Biochemist: A tryptophan on a helix stands out at this site, among tyrosines and phenylalanines. It belongs to our target, a RelE/ParE family toxin from a type II toxin-antitoxin system in Chitinophagaceae.

The target sequence: MPKYFITKKAVEDLTAIWEYTFETWSERQADKYYAMLAATFEQILEHPEMGKKYPEVDAGLMGLRVGKHIVFYRMMPANDIEVIRILHQSMDLKSRMEE

The starting binder, a nanobody: QVQLVESGGGLVQAGDSLRLSCAASGRTDSLVQMAWFRQAPGKEREFVAAIDLSFLNTYYADSVRGRFTISKDNAKNTVNLRMNSLKSEDTAIYYCAAAEYLLLNSPHLADVYDYWGQGTQVTVSS

Predicted starting complex, target first:
């Protein structure tokens, strides 16, 4: 059964998004946005090819847009998925990926 | 790199409560999820509960839901398992486990955890 693994950096990205949403809107909206991102991870497992390729950032990197963010991921053996980063679409992707 | 030490096991009577603790040391800033597993004599190791260390979402095996509570101590690198209404079938060695990945759809799978403690014995007599 395929699994998705969320990296430490991606967890930090999730935390920052949750905190921003909480401060801007509400706890309920922050939880809702988190749930939407978690549901997107399941969609990526089912159809890992649906993301856009980002070879200009890193070889093998894929990205799927969710709201104002892009979920960056890479395919692993056994059809598993590694979620690398979750970055706002307006960010300098190459610079932030090298953090 | 990371060491996990369980404590709080012992002999209790059915219906009693017990609190297990798991202390993490070493490079603990890399940890994002912790869990409890247990193994009864002659049985395979089974999932008990897990907690993510950032959002504090909790996961429970059906056999312990409503009776056990996993929690994180905010001031320490410690995760606790409060076990209420203990039954003889809860008798087992309880193991702490930790992972450097968040395991949203696989918190119950032992092979995805990176670090393990040595275990603490819990014995529930009738």
């Amino acid at each position: 059964m395929p699994k998705y693994f969320i990296t430490k950096k991606a967890v930090e990205d999730l935390t920052a998004i949750w905190e921003y949403t909480f401060e801007t809107w509400s706890e309920r909206q922050a939880d809702k946005y988190y749930a939407m991102l978690a549901a997107t991870f399941e969609q990526i497992l089912e159809h890992p090819e649906m993301g856009k390729k980002y070879p200009e950032v890193d070889a093998g990197l894929m990205g799927l847009r969710v709201g104002k963010h892009i979920v960056f991921y890479r395919m692993m053996p056994a059809n598993d998925i590694e979620v690398i980063r979750i970055l706002h679409q307006s960010m300098d992707l190459k610079s932030r990926m090298e953090e | 790199q990371v060491q996990l030490v369980e404590s709080g096991g012992g002999l209790v009577q059915a219906g009693d409560s017990l609190r297990l603790s798991c202390a993490a040391s070493g490079r603990t800033d890399s940890l994002v999820q912790m869990a409890w597993f247990r193994q009864a004599p002659g049985k395979e190791r089974e999932f008990v509960a897990a907690i993510d260390l950032s959002f504090l979402n909790t996961y429970y095996a059906d056999s312990v839901r409503g009776r056990f509570t996993i929690s994180k101590d905010n001031a320490k690198n410690t995760v606790n398992l409060r076990m209420n209404s203990l039954k003889s079938e809860d008798t087992a060695i309880y193991y702490c486990a930790a992972a450097e990945y968040l395991l949203l759809n696989s918190p119950h799978l032992a092979d995805v955890y990176d670090y393990w403690g040595q275990g603490t014995q819990v014995t529930v007599s009738s």

Structural biologist: Every structure and binding outcome here is computed, not measured. Numbering is sequential along each chain, without antibody conventions. The binder's CDR3 loop lies along a target strand, while CDR2 meets the helices around that tryptophan, Trp18.

Biochemist: The first trial is Phe55→Met, in CDR2, where the binder's ring rests against target Leu14, Thr15, Trp18 and Tyr34. Would it bind better or worse than the start?

Structural biologist: Worse, by prediction. Methionine loses Leu14, although binder Ser54 gains a hydrogen bond to target Thr15. A flexible chain probably fills this aromatic patch less well than a ring.

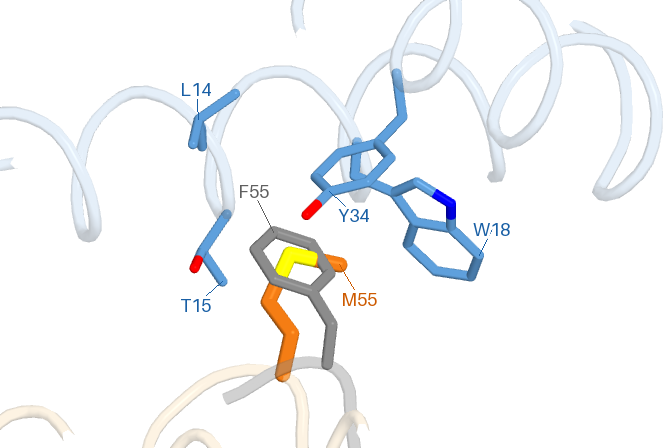
Phe55→Met beside Leu14, Thr15, Trp18 and Tyr34, with the old side chain gray, the new one orange and target residues blue. Here and below, any dashes link polar atoms that lie close in one sampled model; the text follows the consensus of the predictions, so the two can differ.

Biochemist: Tyr101 in CDR3 covers target Phe5, Ile6, Thr7 and Glu82, hydrogen-bonding to the last. Does Tyr101→Pro retain, exceed or fall short of the binding of the incumbent, our best design so far?

Structural biologist: It is predicted to fall far short, with no reliable pose. Proline removes the ring and hydroxyl and may distort the loop.

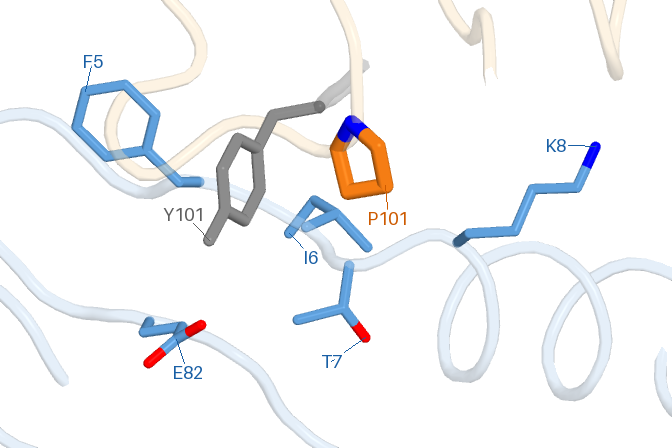
Tyr101→Pro overlaid on the earlier pose, near target Phe5, Ile6, Thr7 and Glu82.

Biochemist: Leu104 in CDR3 touches target Tyr4 and Phe41. How does Leu104→Met alter the interaction?

Structural biologist: The predicted interaction is enhanced, making this the incumbent. Methionine keeps both contacts and adds target Ile6 and Tyr34. Its longer, unbranched chain seems to reach further between strand and helix.

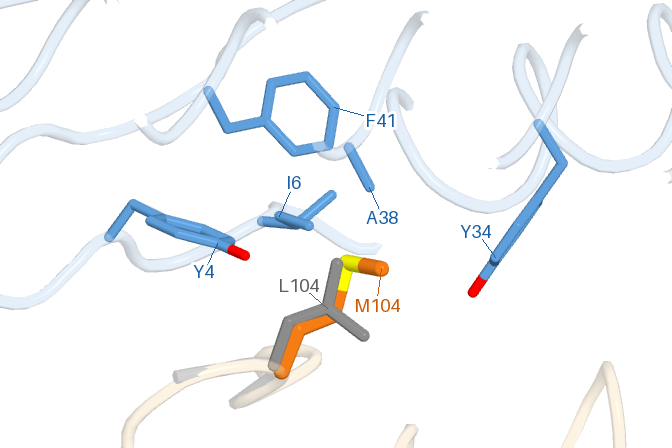
Leu104→Met among target Tyr4, Ile6, Tyr34 and Phe41.

Biochemist: How does Leu103→Asn + Met104→Leu + Ser106→Ala stack up? Within CDR3, Leu103 lies on target Phe5, Met104 has those contacts, and Ser106 touches target Lys3.

Structural biologist: Far behind, as modelled. Asn103 trades Phe5 for a hydrogen bond to the target's Tyr4 backbone, Leu104 lacks the Tyr34 contact, and Ala106 stays on Lys3. Lost hydrophobic packing is plausible, but the blame cannot be apportioned.

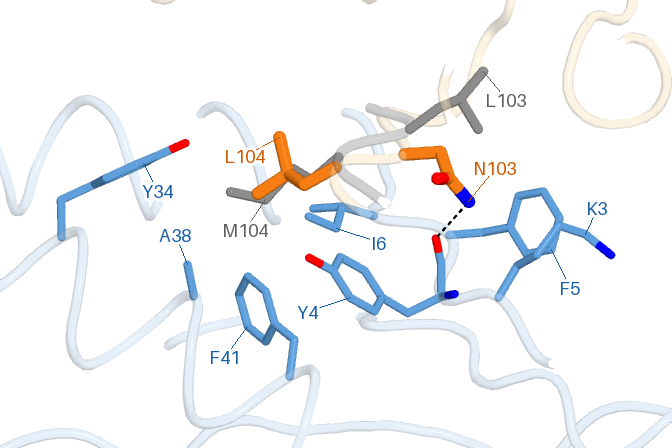
Met104→Leu and Leu103→Asn near target Tyr4, Phe5, Tyr34 and Phe41.

Biochemist: Ser30 in CDR1 grazes target Lys8, Ser54 in CDR2 grazes target Val11 and Thr15, and Leu103 sits on Phe5. A colleague thinks Ser30→Arg + Ser54→Thr + Leu103→Arg binds more poorly. Is that so?

Structural biologist: The prediction agrees, by a wide margin, and yields no dependable complex. Arginines near the target's lysines could be repelled, though no mutation is isolated.

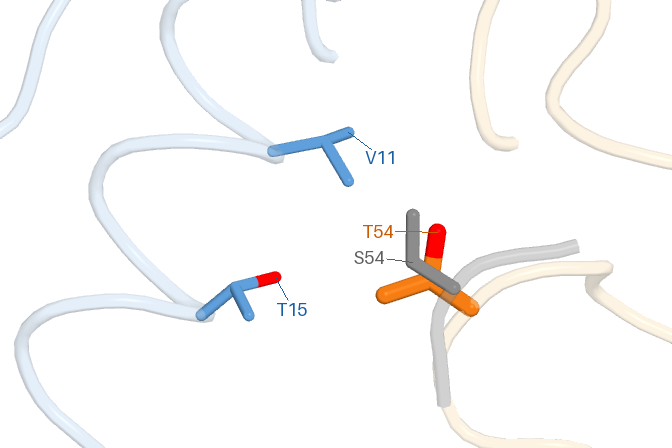
Ser54→Thr beside target Val11 and Thr15.

Biochemist: Does Val32→Leu + Ala99→Gly make the association less stable? Val32 in CDR1 touches target Lys8; Ala99 in CDR3 has no lasting contact.

Structural biologist: Yes, the modelled association is less stable. Leu32 adds target Val11, but binder Asn105 loses its hydrogen bond to the target's Tyr4 backbone. Gly99 still makes no contact, so the loop may have shifted.

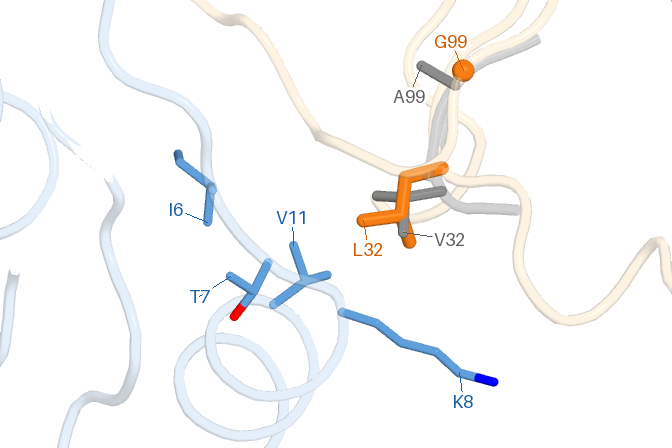
Val32→Leu and Ala99→Gly, with target Ile6, Thr7, Lys8 and Val11.

Biochemist: Would Ser106→Ala alone, against target Lys3, bind better or worse?

Structural biologist: Worse, in the prediction. Alanine still touches Lys3, so the contacts don't explain it.

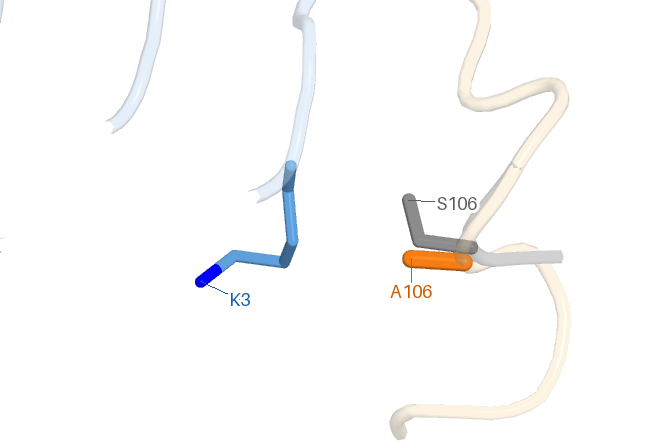
Ser106→Ala beside target Lys3.

Biochemist: Does Phe55→Asn, replacing the ring by target Trp18, retain the incumbent's binding?

Structural biologist: Predicted binding falls far short, and the placement is uncertain. A small amide probably cannot cover that largely nonpolar surface.

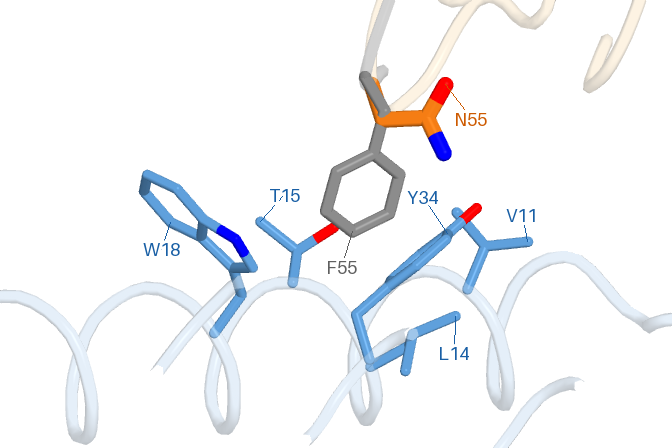
Phe55→Asn overlaid on the earlier pose, near target Leu14, Thr15, Trp18 and Tyr34.

Biochemist: What does Leu103→Glu, over target Phe5, do to the interaction?

Structural biologist: The computed interaction is greatly diminished, with no trustworthy pose. A carboxylate is costly to strip of water against an aromatic ring, which suggests this position needs a nonpolar group.

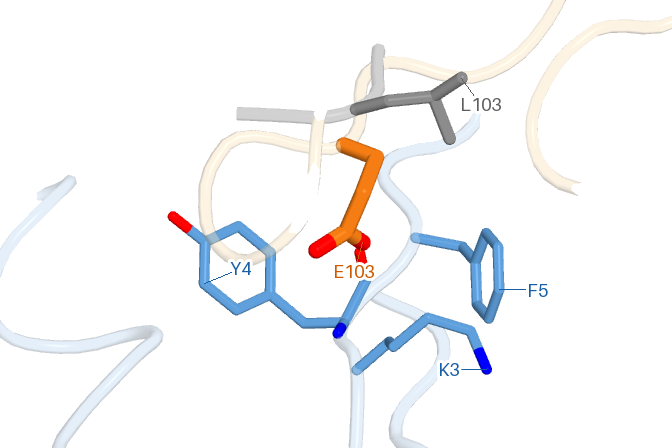
Leu103→Glu near target Lys3, Tyr4 and Phe5.

Biochemist: Where does Ser54→Gly + Ser106→Phe stand? The first serine skims target Val11 and Thr15; the second meets Lys3.

Structural biologist: Far behind in predicted binding, without a settled pose. Phenylalanine might crowd the target's N-terminus, or glycine might loosen CDR2.

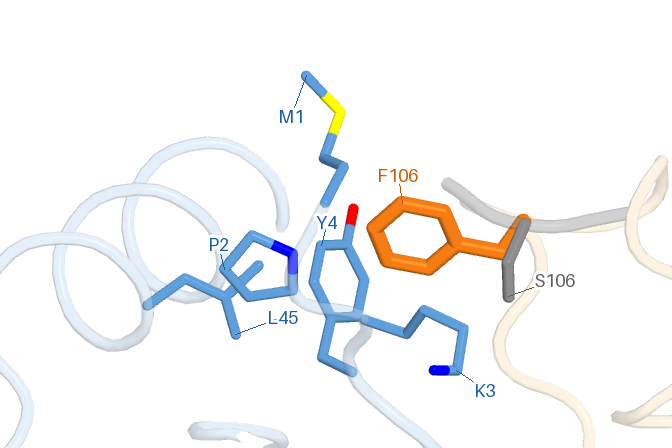
Ser106→Phe overlaid on the earlier pose, near target Met1, Pro2, Lys3 and Tyr4.

Biochemist: Phe55→Leu + Tyr101→Asn replaces the rings at target Trp18 and Glu82. Is my colleague justified in expecting poorer binding?

Structural biologist: Yes, far poorer by prediction. Leu55 misses target Leu14, Asn101 keeps only Phe5, and binder Val112 loses that same Phe5. Both replacements cover less surface, so both may contribute.

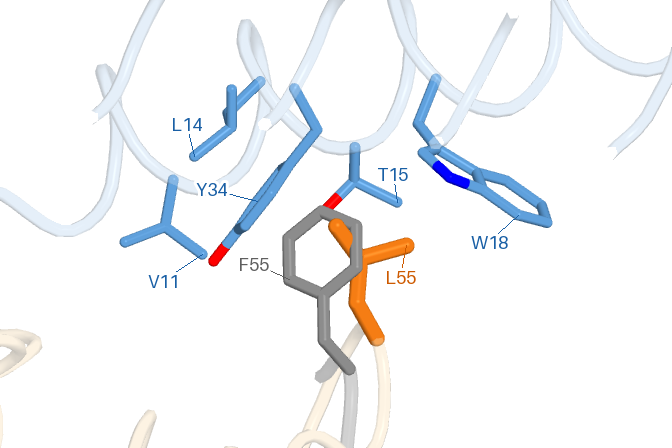
Phe55→Leu beside target Leu14, Thr15, Trp18 and Tyr34.

Biochemist: Does Asn57→Arg + Leu102→Pro + Ser106→Met destabilize the association? Asn57 in CDR2 hydrogen-bonds to target Tyr34. Leu102 in CDR3 pairs its backbone with target Ile6 and touches Ile6 and Val11. Ser106 meets Lys3.

Structural biologist: Yes, severely in the model, leaving no credible pose. Proline has no amide hydrogen and could disrupt strand pairing, but the other mutations remain suspects.

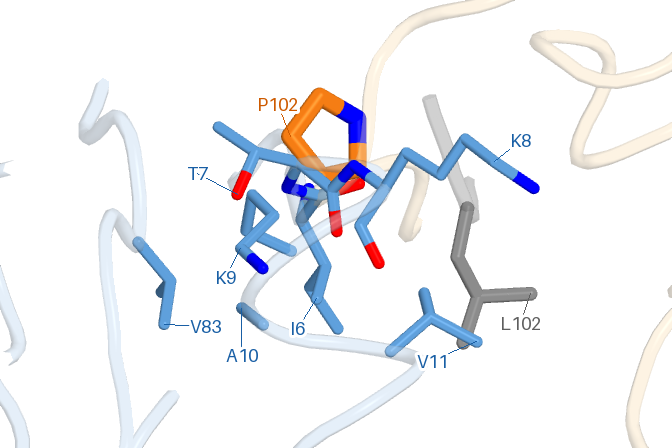
Leu102→Pro overlaid on the earlier pose, near target Ile6, Thr7, Lys8 and Val11.

Biochemist: Is Phe55→Trp + Ser106→Gly better or worse, changing the residues against target Trp18 and Lys3?

Structural biologist: Far worse, as computed. Trp55 keeps the old contacts and hydrogen-bonds to target Thr15. Gly106 leaves Lys3, which binder Asn105 picks up, while Tyr101 loses target Ile6 and Met104 loses target Tyr34. Either mutation might unseat CDR3; a local gain need not help the whole interface.

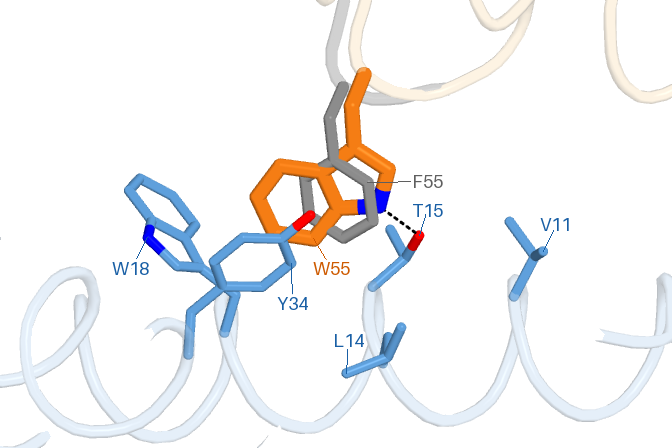
Phe55→Trp beside target Leu14, Thr15, Trp18 and Tyr34.

Biochemist: Does Asp29→Ser + Leu102→Ile + Met104→Phe exceed the incumbent? Asp29 in CDR1 hydrogen-bonds through its backbone to target Lys8, Leu102 pairs with Ile6, and Met104 nestles by Tyr4 and Phe41.

Structural biologist: It is expected to fall far short, with no convincing arrangement. A rigid ring may not fit where methionine does, though this trial cannot separate the causes.

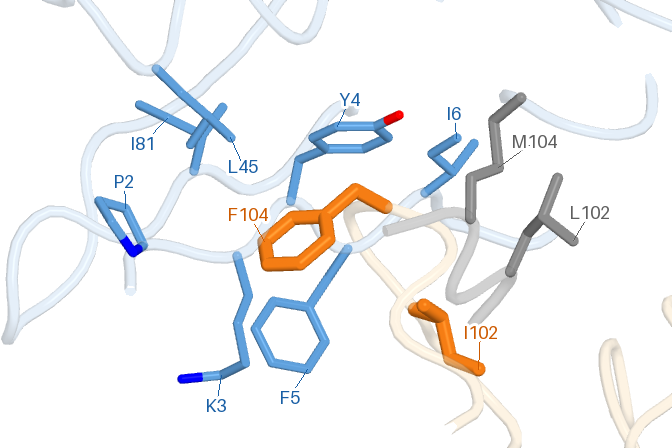
Met104→Phe and Leu102→Ile overlaid on the earlier pose, near target Tyr4, Phe5 and Ile6.

Biochemist: How does Val32→Leu + Leu103→Val + Ser106→Ala alter things? The old residues touch target Lys8, Phe5 and Lys3, respectively.

Structural biologist: The predicted interaction is enhanced, and all three enter the incumbent. Those contacts persist, Leu32 adds target Val11, and binder Asp29 gains a salt bridge to Lys8. Valine suits strand conformations and may help at 103. Yet Ala106 alone and Leu32 with Gly99 both fared worse, so context seems to matter.

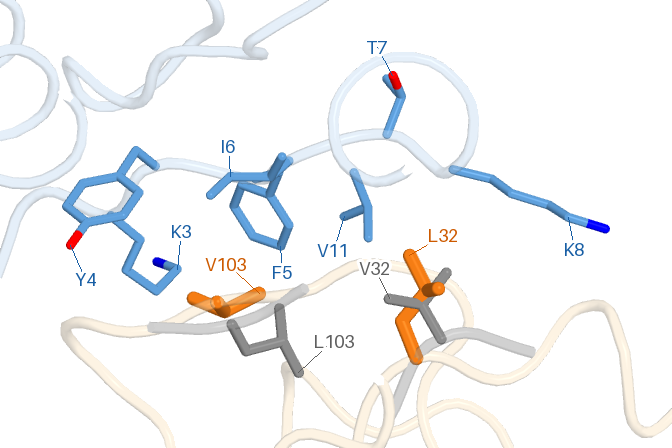
Val32→Leu and Leu103→Val near target Phe5, Lys8 and Val11.

Biochemist: How does Ala99→Gly + Pro107→Leu compare? Neither CDR3 residue consistently touches the target.

Structural biologist: Ahead, by prediction, so both carry forward. Neither new residue makes steady contact, but Val103 gains target Lys3, while Leu102 loses its packing against target Ile6. Perhaps the loop settles differently; the contacts give no clear explanation.

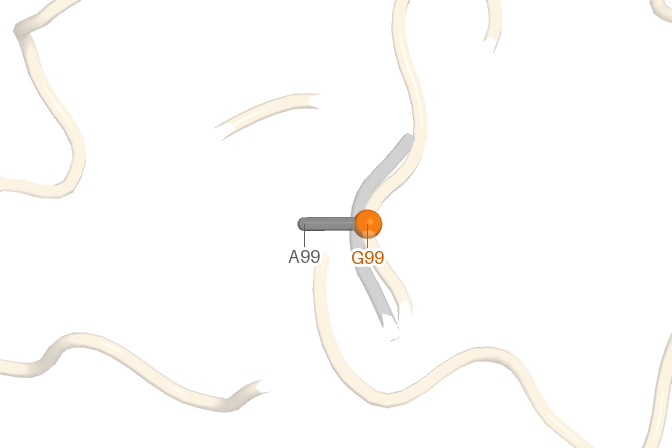
Ala99→Gly, with no target residue near enough to draw.

Biochemist: My colleague expects poorer binding from Phe55→Leu + Val103→Pro, altering the ring by target Trp18 and the valine on Lys3 and Phe5. Your opinion?

Structural biologist: The prediction is far poorer, with no well-defined pose. Leucine offers less surface, and proline may bend CDR3 away from the strand.

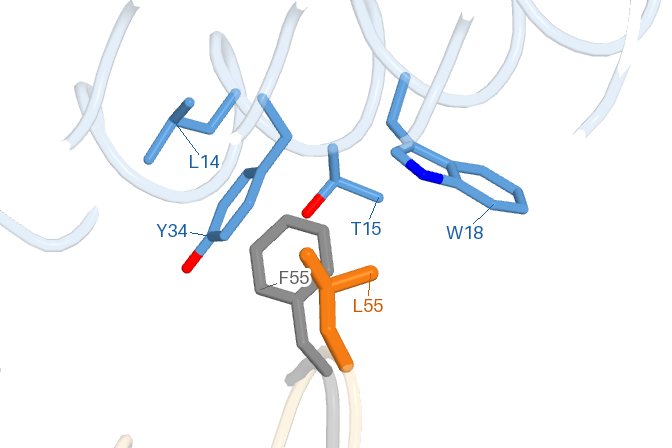
Phe55→Leu near target Leu14, Thr15, Trp18 and Tyr34.

Biochemist: Does Asp52→Gly + Phe55→Gly + Ala106→Ile make the association less stable? Asp52 in CDR2 brushes target Tyr34, Phe55 covers the Trp18 patch, and Ala106 touches Lys3.

Structural biologist: Much less stable, as modelled, and the pose is unresolved. Losing the ring is a likely cause, though extra loop flexibility or bulk at 106 could contribute.

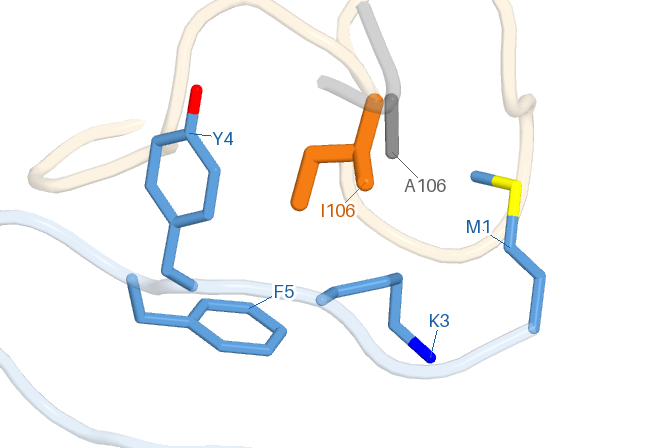
Ala106→Ile overlaid on the earlier pose, near target Met1, Lys3, Tyr4 and Phe5.

Biochemist: Leu102 pairs with the target's Ile6 backbone and touches Val11. Would Leu102→Met bind better or worse?

Structural biologist: Worse, by prediction. Methionine keeps both interactions, but binder Val103 loses target Lys3. Leucine may hold the neighboring loop in place better.

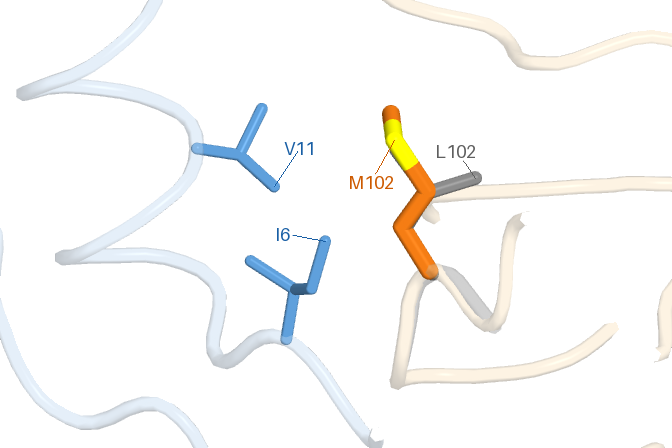
Leu102→Met beside target Ile6 and Val11.

Biochemist: Which design is best overall?

Structural biologist: The one carrying Val32→Leu + Ala99→Gly + Leu103→Val + Leu104→Met + Ser106→Ala + Pro107→Leu. Its predicted binding is far better than the start's, with a confidently modelled interface.

Its sequence: QVQLVESGGGLVQAGDSLRLSCAASGRTDSLLQMAWFRQAPGKEREFVAAIDLSFLNTYYADSVRGRFTISKDNAKNTVNLRMNSLKSEDTAIYYCAAGEYLVMNALHLADVYDYWGQGTQVTVSS

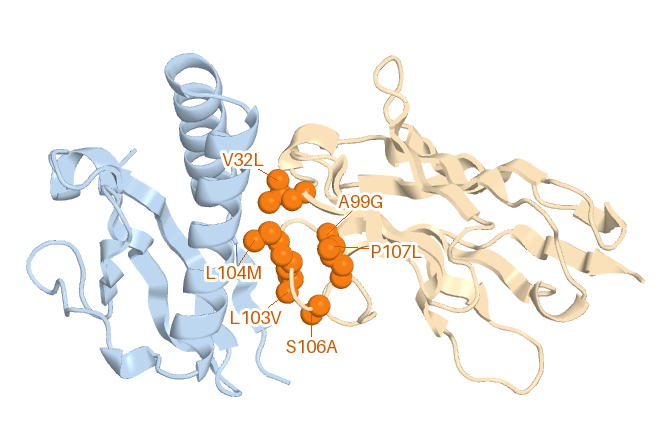
The final complex, with the target pale blue, the binder pale orange and side chains that differ from the start as orange spheres.

Biochemist: So what does this target want from a binder?

Structural biologist: The predictions favor a CDR3 laid along the target's N-terminal strand. Binder Leu102 pairs with the Ile6 backbone, and Asn105 hydrogen-bonds to the backbone of Pro2 and Tyr4. Around these, they favor tyrosine at 101 against target Phe5 and Glu82, a compact hydrophobic residue at 103 over Phe5, and flexible methionine at 104 among Tyr4, Ile6 and Phe41. On the helical side, they favor phenylalanine at 55 against target Leu14, Trp18 and Tyr34. In the best combination, binder Asp29 and Leu32 also engage target Lys8.

They disfavor replacing either ring, putting polar or charged residues at 103, and introducing proline at 101 through 103. Bulk at 106 also looks unfavorable, though that, like several of these warnings, rests on combined mutations.